A surface that mixes oily side chains with charged ones poses an awkward problem: a binder must cover the former without stripping the latter of water and leaving them unpaired. Such a site, spread over helices, strands and loops, occurs on a DUF3892 domain-containing protein from Enterobacteriaceae, which was targeted here with a 124-residue nanobody. All structures and binding effects were computed, not measured.

The target sequence, possibly a single domain of the protein, was: MSTYYVYAVHYDSTHSHIEQLKVAQNGCSFIYWSRQEVVNRIYRRTDEFITAVATGNGNYERGALVIIDPVDGIYYLKTVADWTTRDNLGSLPEY

The starting nanobody was: QVQLVESGGGLVQAGDSLTLSCAASGRTSRIYEMGWFRQHPGKEREFVASIYLPGDYTYYADSVKGRFTISRDDVKNMVYLQMNSLKPEDTAVYYCAASRVLSASTSEEYYDYWGQGTQVTVSS

Predicted complex (target, then binder):
Amino acid sequence: MSTYYVYAVHYDSTHSHIEQLKVAQNGCSFIYWSRQEVVNRIYRRTDEFITAVATGNGNYERGALVIIDPVDGIYYLKTVADWTTRDNLGSLPEY
Amino acid sequence: QVQLVESGGGLVQAGDSLTLSCAASGRTSRIYEMGWFRQHPGKEREFVASIYLPGDYTYYADSVKGRFTISRDDVKNMVYLQMNSLKPEDTAVYYCAASRVLSASTSEEYYDYWGQGTQVTVSS
């Protein structure tokens, strides 16, 4: 199982679902994965995803684990189970 | 609001097999992952195996891979741990656990509900 850090997200036009995530393994180049690719990797237990929290000096610290929160049969990407029908990885930068 | 009850523990000899069962009751419609942890005497609880209820994806601790199999019966709300080729090192209290989320973590903090535990003792 590999660890990827999530640095930024791209939402759909309604700002309800993440379409793409900017991720990287520690010390590696960024990869832009679709929402579904990240969901599949968590679901199949191939990788874990952790938010990267900017510290203000171009550095990052470990944030929170990305989980799947199922609500009404739909798999949402979140850091906290909260019953909402939207993705929510906290205050990550958006692109 | 979910109760988990383990059964099937006991005393066996090294090389034997044993099946643990976990019955879930209550508001089980929100349970998406179930698993097994074990606690050796004087040690912290450690992950053994888990299963995502949608799709039946399984995950095992390295120490039990190839010997233990987790499975479920969705109609009966049961999860099973088939333990083969048991070793004295498998002696522990085994706990059933359940989660309301799907997570790639093996940490006990991501499990919301816990059973009381069942003792498994493997004599040499």
């Amino acid at each position: 199982m590999s660890t990827y850090y999530v640095y930024a997200v791209h939402y759909d036009s309604t700002h309800s679902h993440i379409e793409q995530l900017k991720v990287a393994q520690n010390g590696c180049s960024f990869i832009y994965w679709s929402r579904q690719e990240v969901v599949n990797r968590i679901y199949r237990r191939t990788d874990e995803f952790i938010t990267a929290v900017a510290t203000g000096n171009g550095n990052y610290e470990r944030g929170a684990l990305v989980i799947i929160d199922p609500v009404d049969g739909i798999y949402y990407l979140k850091t906290v189970a909260d019953w909402t029908t939207r993705d929510n990885l906290g205050s990550l930068p958006e692109y | 609001q979910v109760q988990l009850v383990e059964s099937g523990g006991g005393l066996v000899q090294a090389g034997d097999s044993l099946t643990l069962s976990c019955a879930a009751s209550g508001r089980t419609s929100r349970i998406y992952e179930m698993g097994w942890f074990r606690q050796h005497p004087g040690k912290e609880r450690e992950f053994v195996a888990s299963i995502y209820l949608p799709g039946d994806y399984t995950y095992y601790a390295d120490s039990v891979k190839g010997r233990f199999t987790i499975s479920r019966d969705d109609v009966k709300n049961m999860v099973y741990l088939q333990m083969n080729s048991l070793k004295p090192e498998d002696t522990a209290v085994y706990y059933c656990a359940a989660s309301r989320v799907l997570s790639a973590s093996t940490s006990e903090e991501y499990y919301d509900y816990w059973g009381q535990g069942t003792q498994v003792t493997v004599s040499s």

Numbering is sequential along each chain, without an antibody scheme. Mutations always belong to the binder, and each trial was built on and compared with the reference, the best design up to that point.

Trial 1 introduced R30V+P54V, and the predicted outcome was a loss of affinity. In CDR1, R30 had lain against target W83, while in CDR2 the backbone of P54 had hydrogen-bonded to target Y43. The variant could not be placed reliably. Valine may have been too short to reach the tryptophan, or removing proline may have disturbed the loop.

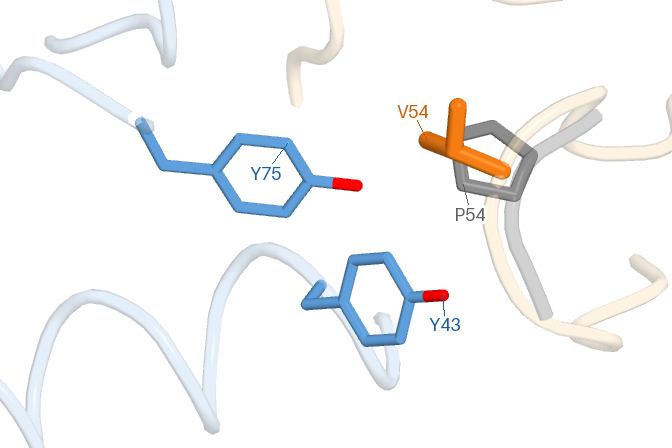
P54V beside target Y43 and Y75, with the variant laid onto the earlier pose; the old side chain is gray, the new one orange and target residues blue. Throughout, dashed lines are the polar contacts of just the one model drawn; a bond that most other predictions lack is treated as absent in the text.

In trial 2, Y57L+L102A made the modelled hold on the target much looser. Y57 in CDR2 had covered target Y43 and R44, hydrogen-bonding to the latter. L102 in CDR3 had nestled among target Y43, I68 and Y75 and paired its backbone with that of I68. No dependable pose emerged, plausibly because one mutation removed a polar aromatic ring and the other left a hydrophobic hollow underfilled.

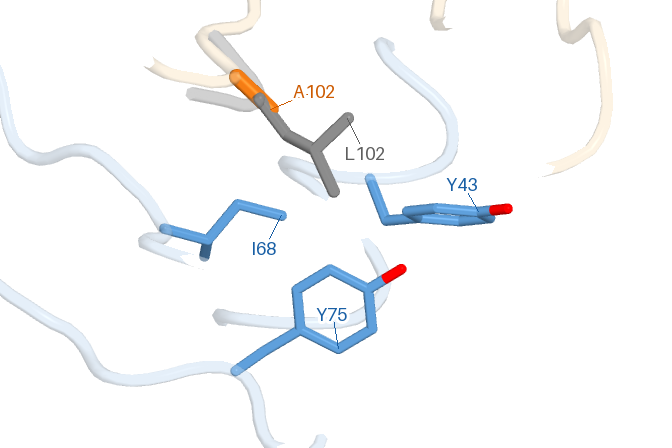
L102A with target Y43, I68 and Y75.

Versus the reference, the I51T+T58S variant of trial 3 was predicted to be the weaker binder, and its placement was uncertain. Contacts did not explain this, since I51 had no persistent partner and T58 only grazed target R45. These residues may instead have supported the shape of CDR2.

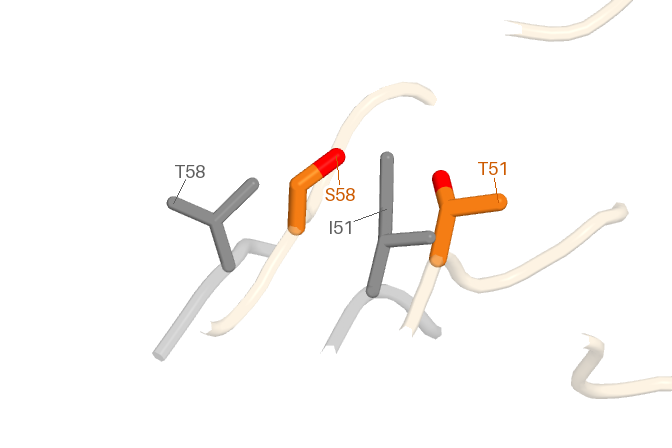
I51T and T58S, with no target residue near enough to be drawn.

For L102W+A104M, trial 4 predicted a large loss of affinity. Both mutations enlarged CDR3 side chains that already touched the target, L102 in its hydrophobic hollow and A104 against target M1 and E48. The model found no convincing arrangement, so crowding was a reasonable inference but could not be located.

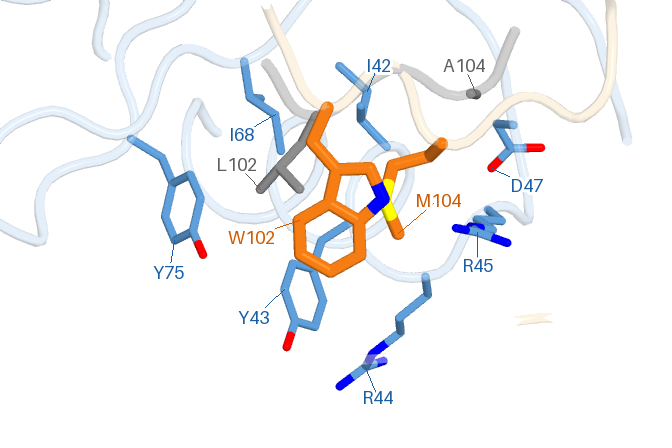
L102W and A104M among target I42, Y43, R45, I68 and Y75.

With E33Y+A104N in trial 5, the computed hold was far looser and the pose unresolved. E33 in CDR1 had formed a salt bridge with target R45, which neutral tyrosine could not reproduce. Asparagine meanwhile put a larger, polar group where a methyl had sufficed. Either change could have been costly.

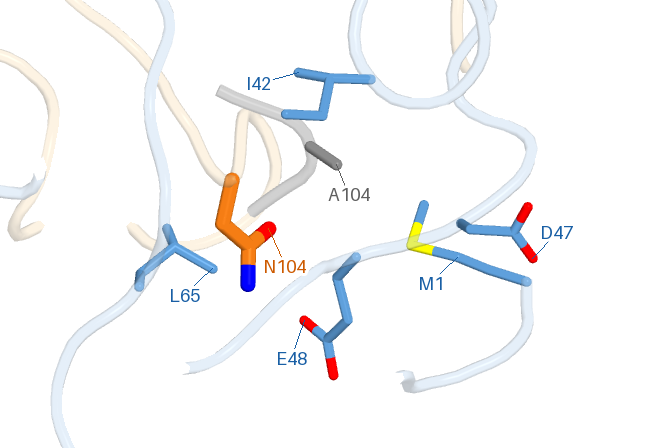
A104N laid onto the earlier pose, near target M1, I42, D47, E48 and L65.

The Y32I+V101Y variant of trial 6 was expected to bind more weakly than the reference. Y32 in CDR1 had rested on target P70, and V101 in CDR3 on target I67. No trustworthy complex was obtained. A tyrosine ring may have been too bulky at position 101, although the branched isoleucine at 32 could also have fitted poorly.

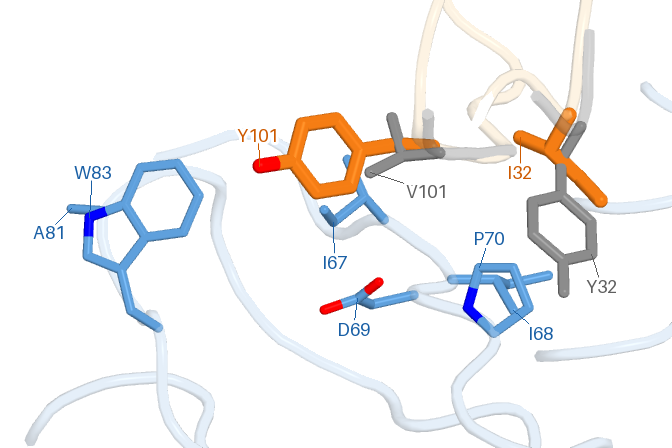
V101Y and Y32I near target I67, D69, P70 and W83.

Trial 7 combined Y32L+S50D, with essentially no predicted change in affinity. Leucine kept the contact with target P70, and in CDR2 aspartate turned the serine's hydrogen bond to target R45 into a salt bridge. Binder S103 and A104 also engaged that arginine, but L102 lost target Y43. A second carboxylate beside E33 may have repaid little more than the cost of shedding its water. The reference was retained.

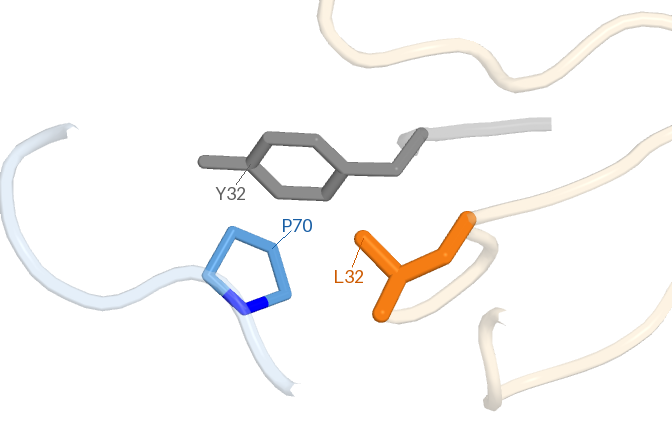
Y32L against target P70.

Y32F+S103F, in trial 8, greatly loosened the predicted hold and left no credible pose. At position 32 the change removed only a hydroxyl from the ring lying on target P70. S103 in CDR3, however, had just brushed target R45, L65 and I67, and that space may have been too narrow for a phenyl group.

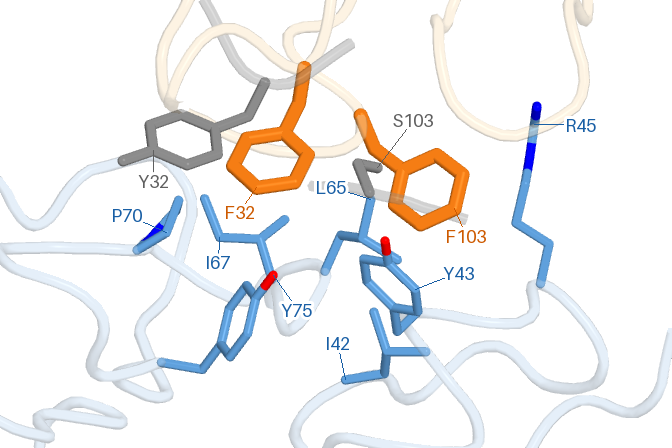
S103F and Y32F with target R45, L65, I67 and P70.

Compared with the reference, Y52F+L102V in trial 9 gave a weaker binder in the model, with no settled position on the target. Y52 in CDR2 had lain against target Y43 and R45 and hydrogen-bonded to the backbone of target I42. Phenylalanine lacked the hydroxyl for that bond, and valine probably reached less deeply than leucine into the hollow at position 102.

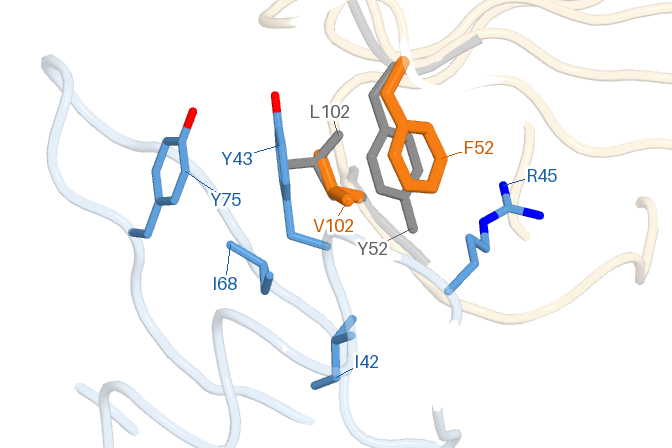
L102V and Y52F with target I42, Y43, R45, I68 and Y75.

Trial 10 tested L102Y+Y110I, for which a large loss of affinity was predicted. An aromatic ring again replaced the leucine, while Y110 in CDR3 gave up the ring that had covered target L65. The pose was unreliable, but the result resembled that with tryptophan and suggested limited room at position 102.

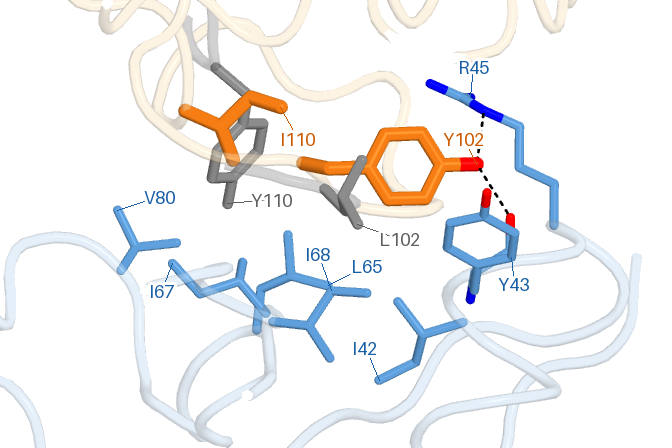
L102Y and Y110I near target Y43, L65, I68 and V80.

In trial 11, Y32F+L102I left the modelled hold neither tighter nor looser, and the reference stood. Phenylalanine stayed on target P70. Isoleucine, an isomer of leucine, preserved all the contacts at position 102, including the backbone bond, and also reached P70. Elsewhere, Y52 lost its bond to target I42, and A104 moved from target M1 to R45. Because Y32F was tolerated here, S103F became the likelier cause of the loss in trial 8.

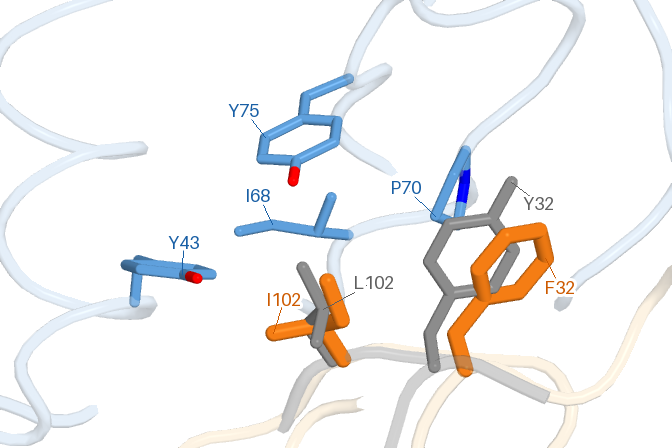
L102I and Y32F with target Y43, I68, P70 and Y75.

Versus the reference, the P54L+G55D variant of trial 12 was predicted to be the stronger binder. Leucine gave up the proline's backbone bond to target Y43 but leaned on target Y75. Aspartate both packed against Y43 and hydrogen-bonded to it, where glycine had hardly made contact. Binder Y52 shifted its bond from the backbone of target I42 to that of Y43, and Y32 gained one to the backbone of target P70. Fuller coverage of the two target tyrosines probably helped, and proline was evidently dispensable in this setting. Both mutations entered the reference.

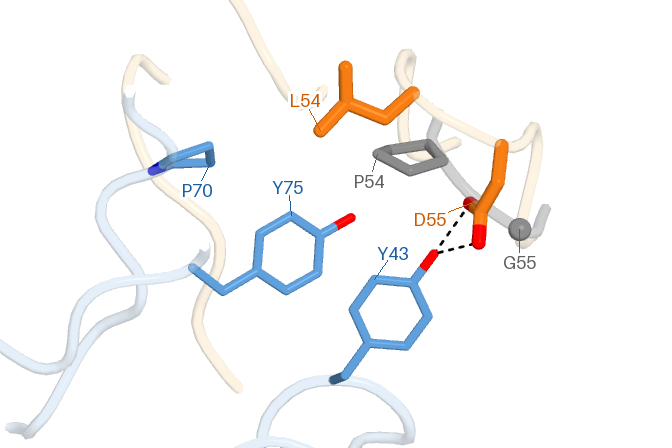
P54L and G55D with target Y43, P70 and Y75.

Trial 13 introduced D55F+S103D, and the predicted outcome was a large loss of affinity, without a well-defined complex. Phenylalanine could not replace the hydrogen bond from D55 to target Y43. S103 now bonded to target R45 through its backbone and touched target I67, so aspartate may have forced a charge against a hydrophobic surface.

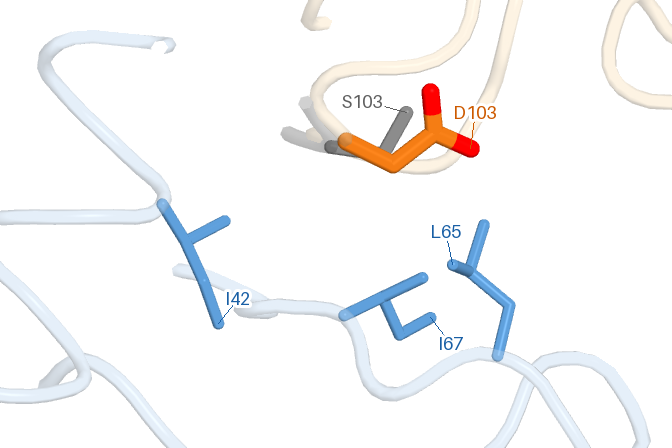
S103D near target I42, L65 and I67.

S103N+Y111L, in trial 14, loosened the computed hold. Asparagine kept the serine's contacts and added target L65, but leucine at 111 in CDR3 lost the tyrosine's hydrogen bond to target R45 and found no other partner. The bond from Y32 to target P70 and the contact of A104 with R45 also disappeared. Poorer engagement of the arginine offered one explanation.

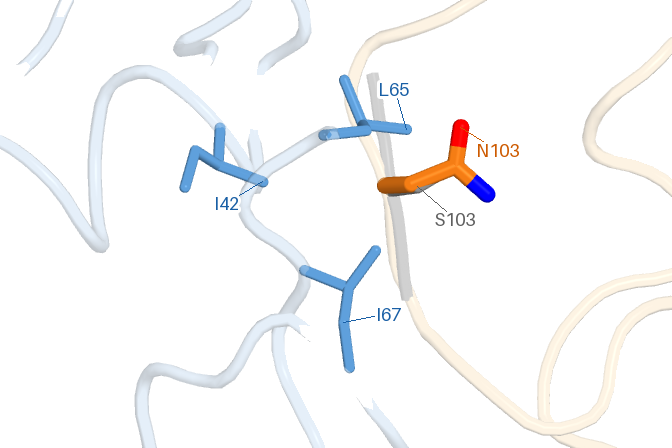
S103N near target I42, L65 and I67.

The Y32H+S105L variant of trial 15 was expected to bind more strongly than the reference. Histidine remained on target P70, though without the tyrosine's hydrogen bond. In CDR3, leucine packed against target E48 and L65, where serine had only skimmed R45 and L65. A104 gained target M1 and I42, and V101 exchanged target A81 for D69, while R30 left target W83 and Y57 lost a bond to the target R44 backbone. The added hydrophobic cover plausibly outweighed these losses, and the pair was carried forward.

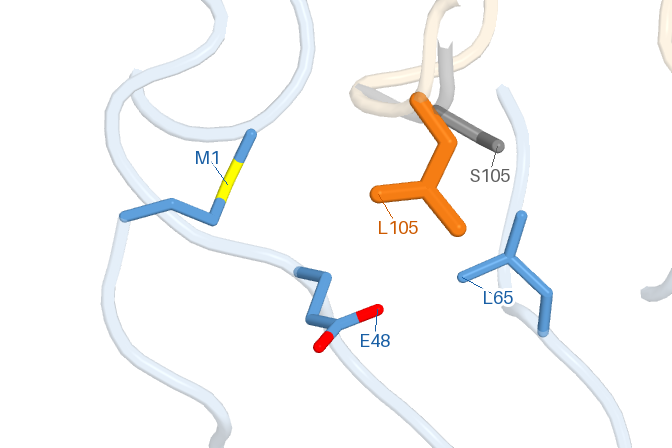
S105L with target M1, E48 and L65.

For L53G+V101I, trial 16 predicted a gain of affinity. L53 in CDR2 had made no lasting contact, and glycine only approached target Y43 and Y75. Its flexibility may have let the loop settle, since Y52 gained a backbone bond to Y43 and D55 packed against that ring. The longer isoleucine kept target I67 and reached W83 in place of D69. L54 lost a contact with target P70, and A104 one with M1. This variant became the reference.

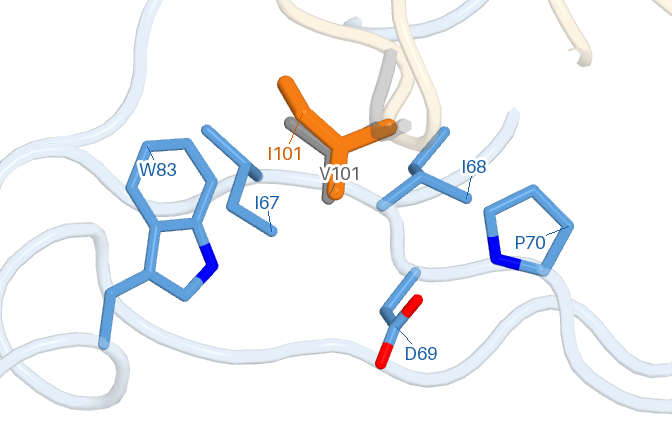
V101I among target I67, D69, P70 and W83.

With S50E+L105P in trial 17, the modelled hold was much looser. Glutamate formed a salt bridge with target R45, but the bridge from E33 and the packing of Y52 on that arginine were lost. Proline kept target L65 but not E48. Although S103 and A104 made new hydrogen bonds, L102 no longer paired with the backbone of target I68. Glutamate, longer than the aspartate tolerated earlier, may have displaced existing partners, while proline may have distorted CDR3.

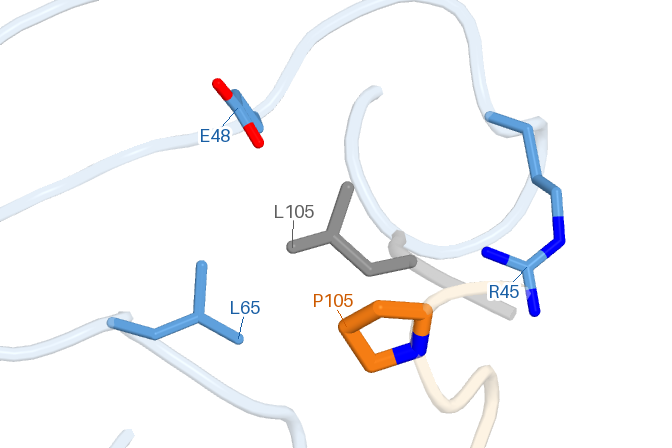
L105P with target R45, E48 and L65.

Against the reference, the Y52D+L102Y variant of trial 18 was predicted to be far weaker and could not be positioned with confidence. Y52 had made two hydrogen bonds to target Y43 and covered both it and R45, an area aspartate could not span. L102 had fitted among target Y43, I68 and P70, where tyrosine was probably again too large.

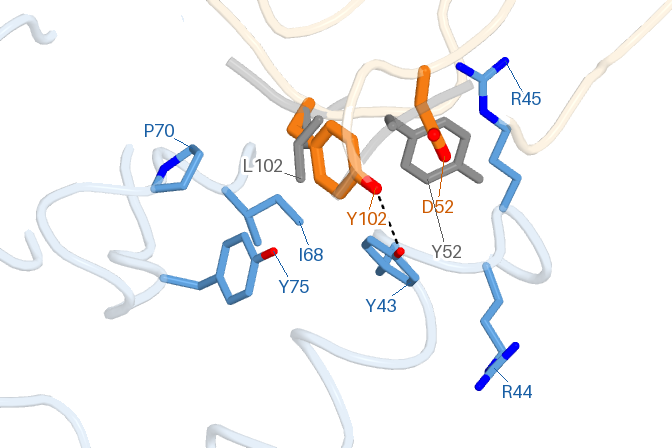
L102Y and Y52D with target Y43, R45, I68 and P70.

Trial 19 combined L105D+Y110P, with a predicted loss of affinity. Both original residues had covered target L65; aspartate scarcely reached it and proline made no stable contact. Exposing this leucine and bringing a carboxylate near target E48 were likely penalties. A104 also traded target I42 for R45, and R30 returned to target W83.

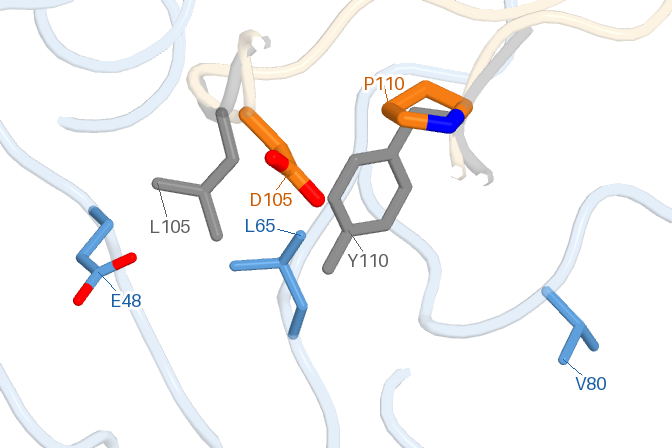
L105D and Y110P near target E48, L65 and V80.

The best design overall was that of trial 16, carrying Y32H+L53G+P54L+G55D+V101I+S105L. It was predicted to bind far better than the starting nanobody, and its interface was modelled with confidence.

Its sequence was: QVQLVESGGGLVQAGDSLTLSCAASGRTSRIHEMGWFRQHPGKEREFVASIYGLDDYTYYADSVKGRFTISRDDVKNMVYLQMNSLKPEDTAVYYCAASRILSALTSEEYYDYWGQGTQVTVSS

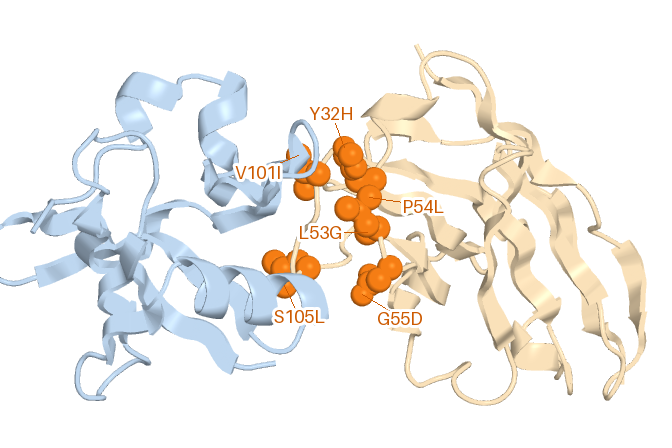
The final complex, with the target pale blue, the binder pale orange and side chains that differ from the start as orange spheres.

Because mutations came in pairs, individual preferences remained inferences. The predictions favored a binder that surrounded target R45 with a salt bridge from E33, hydrogen bonds from S50 and the backbone of S103, and the rings of Y52 and Y59. Target Y43 was best served by tyrosines at binder positions 52 and 57 and a hydrogen-bonding aspartate at 55, with glycine and leucine at 53 and 54.

On the hydrophobic side, the predictions favored leucine or isoleucine at binder position 102, its backbone paired with target I68, and isoleucine at 101 against target I67 and W83. Target L65 called for cover from leucine at 105 and tyrosine at 110. Position 32 accepted several side chains over target P70, whereas 103 and 104 were best left small. The changes to avoid were aromatic or shortened side chains at 102, bulk or charge at 103, proline or aspartate at 105, and any new salt bridge to target R45 gained at the expense of its existing partners.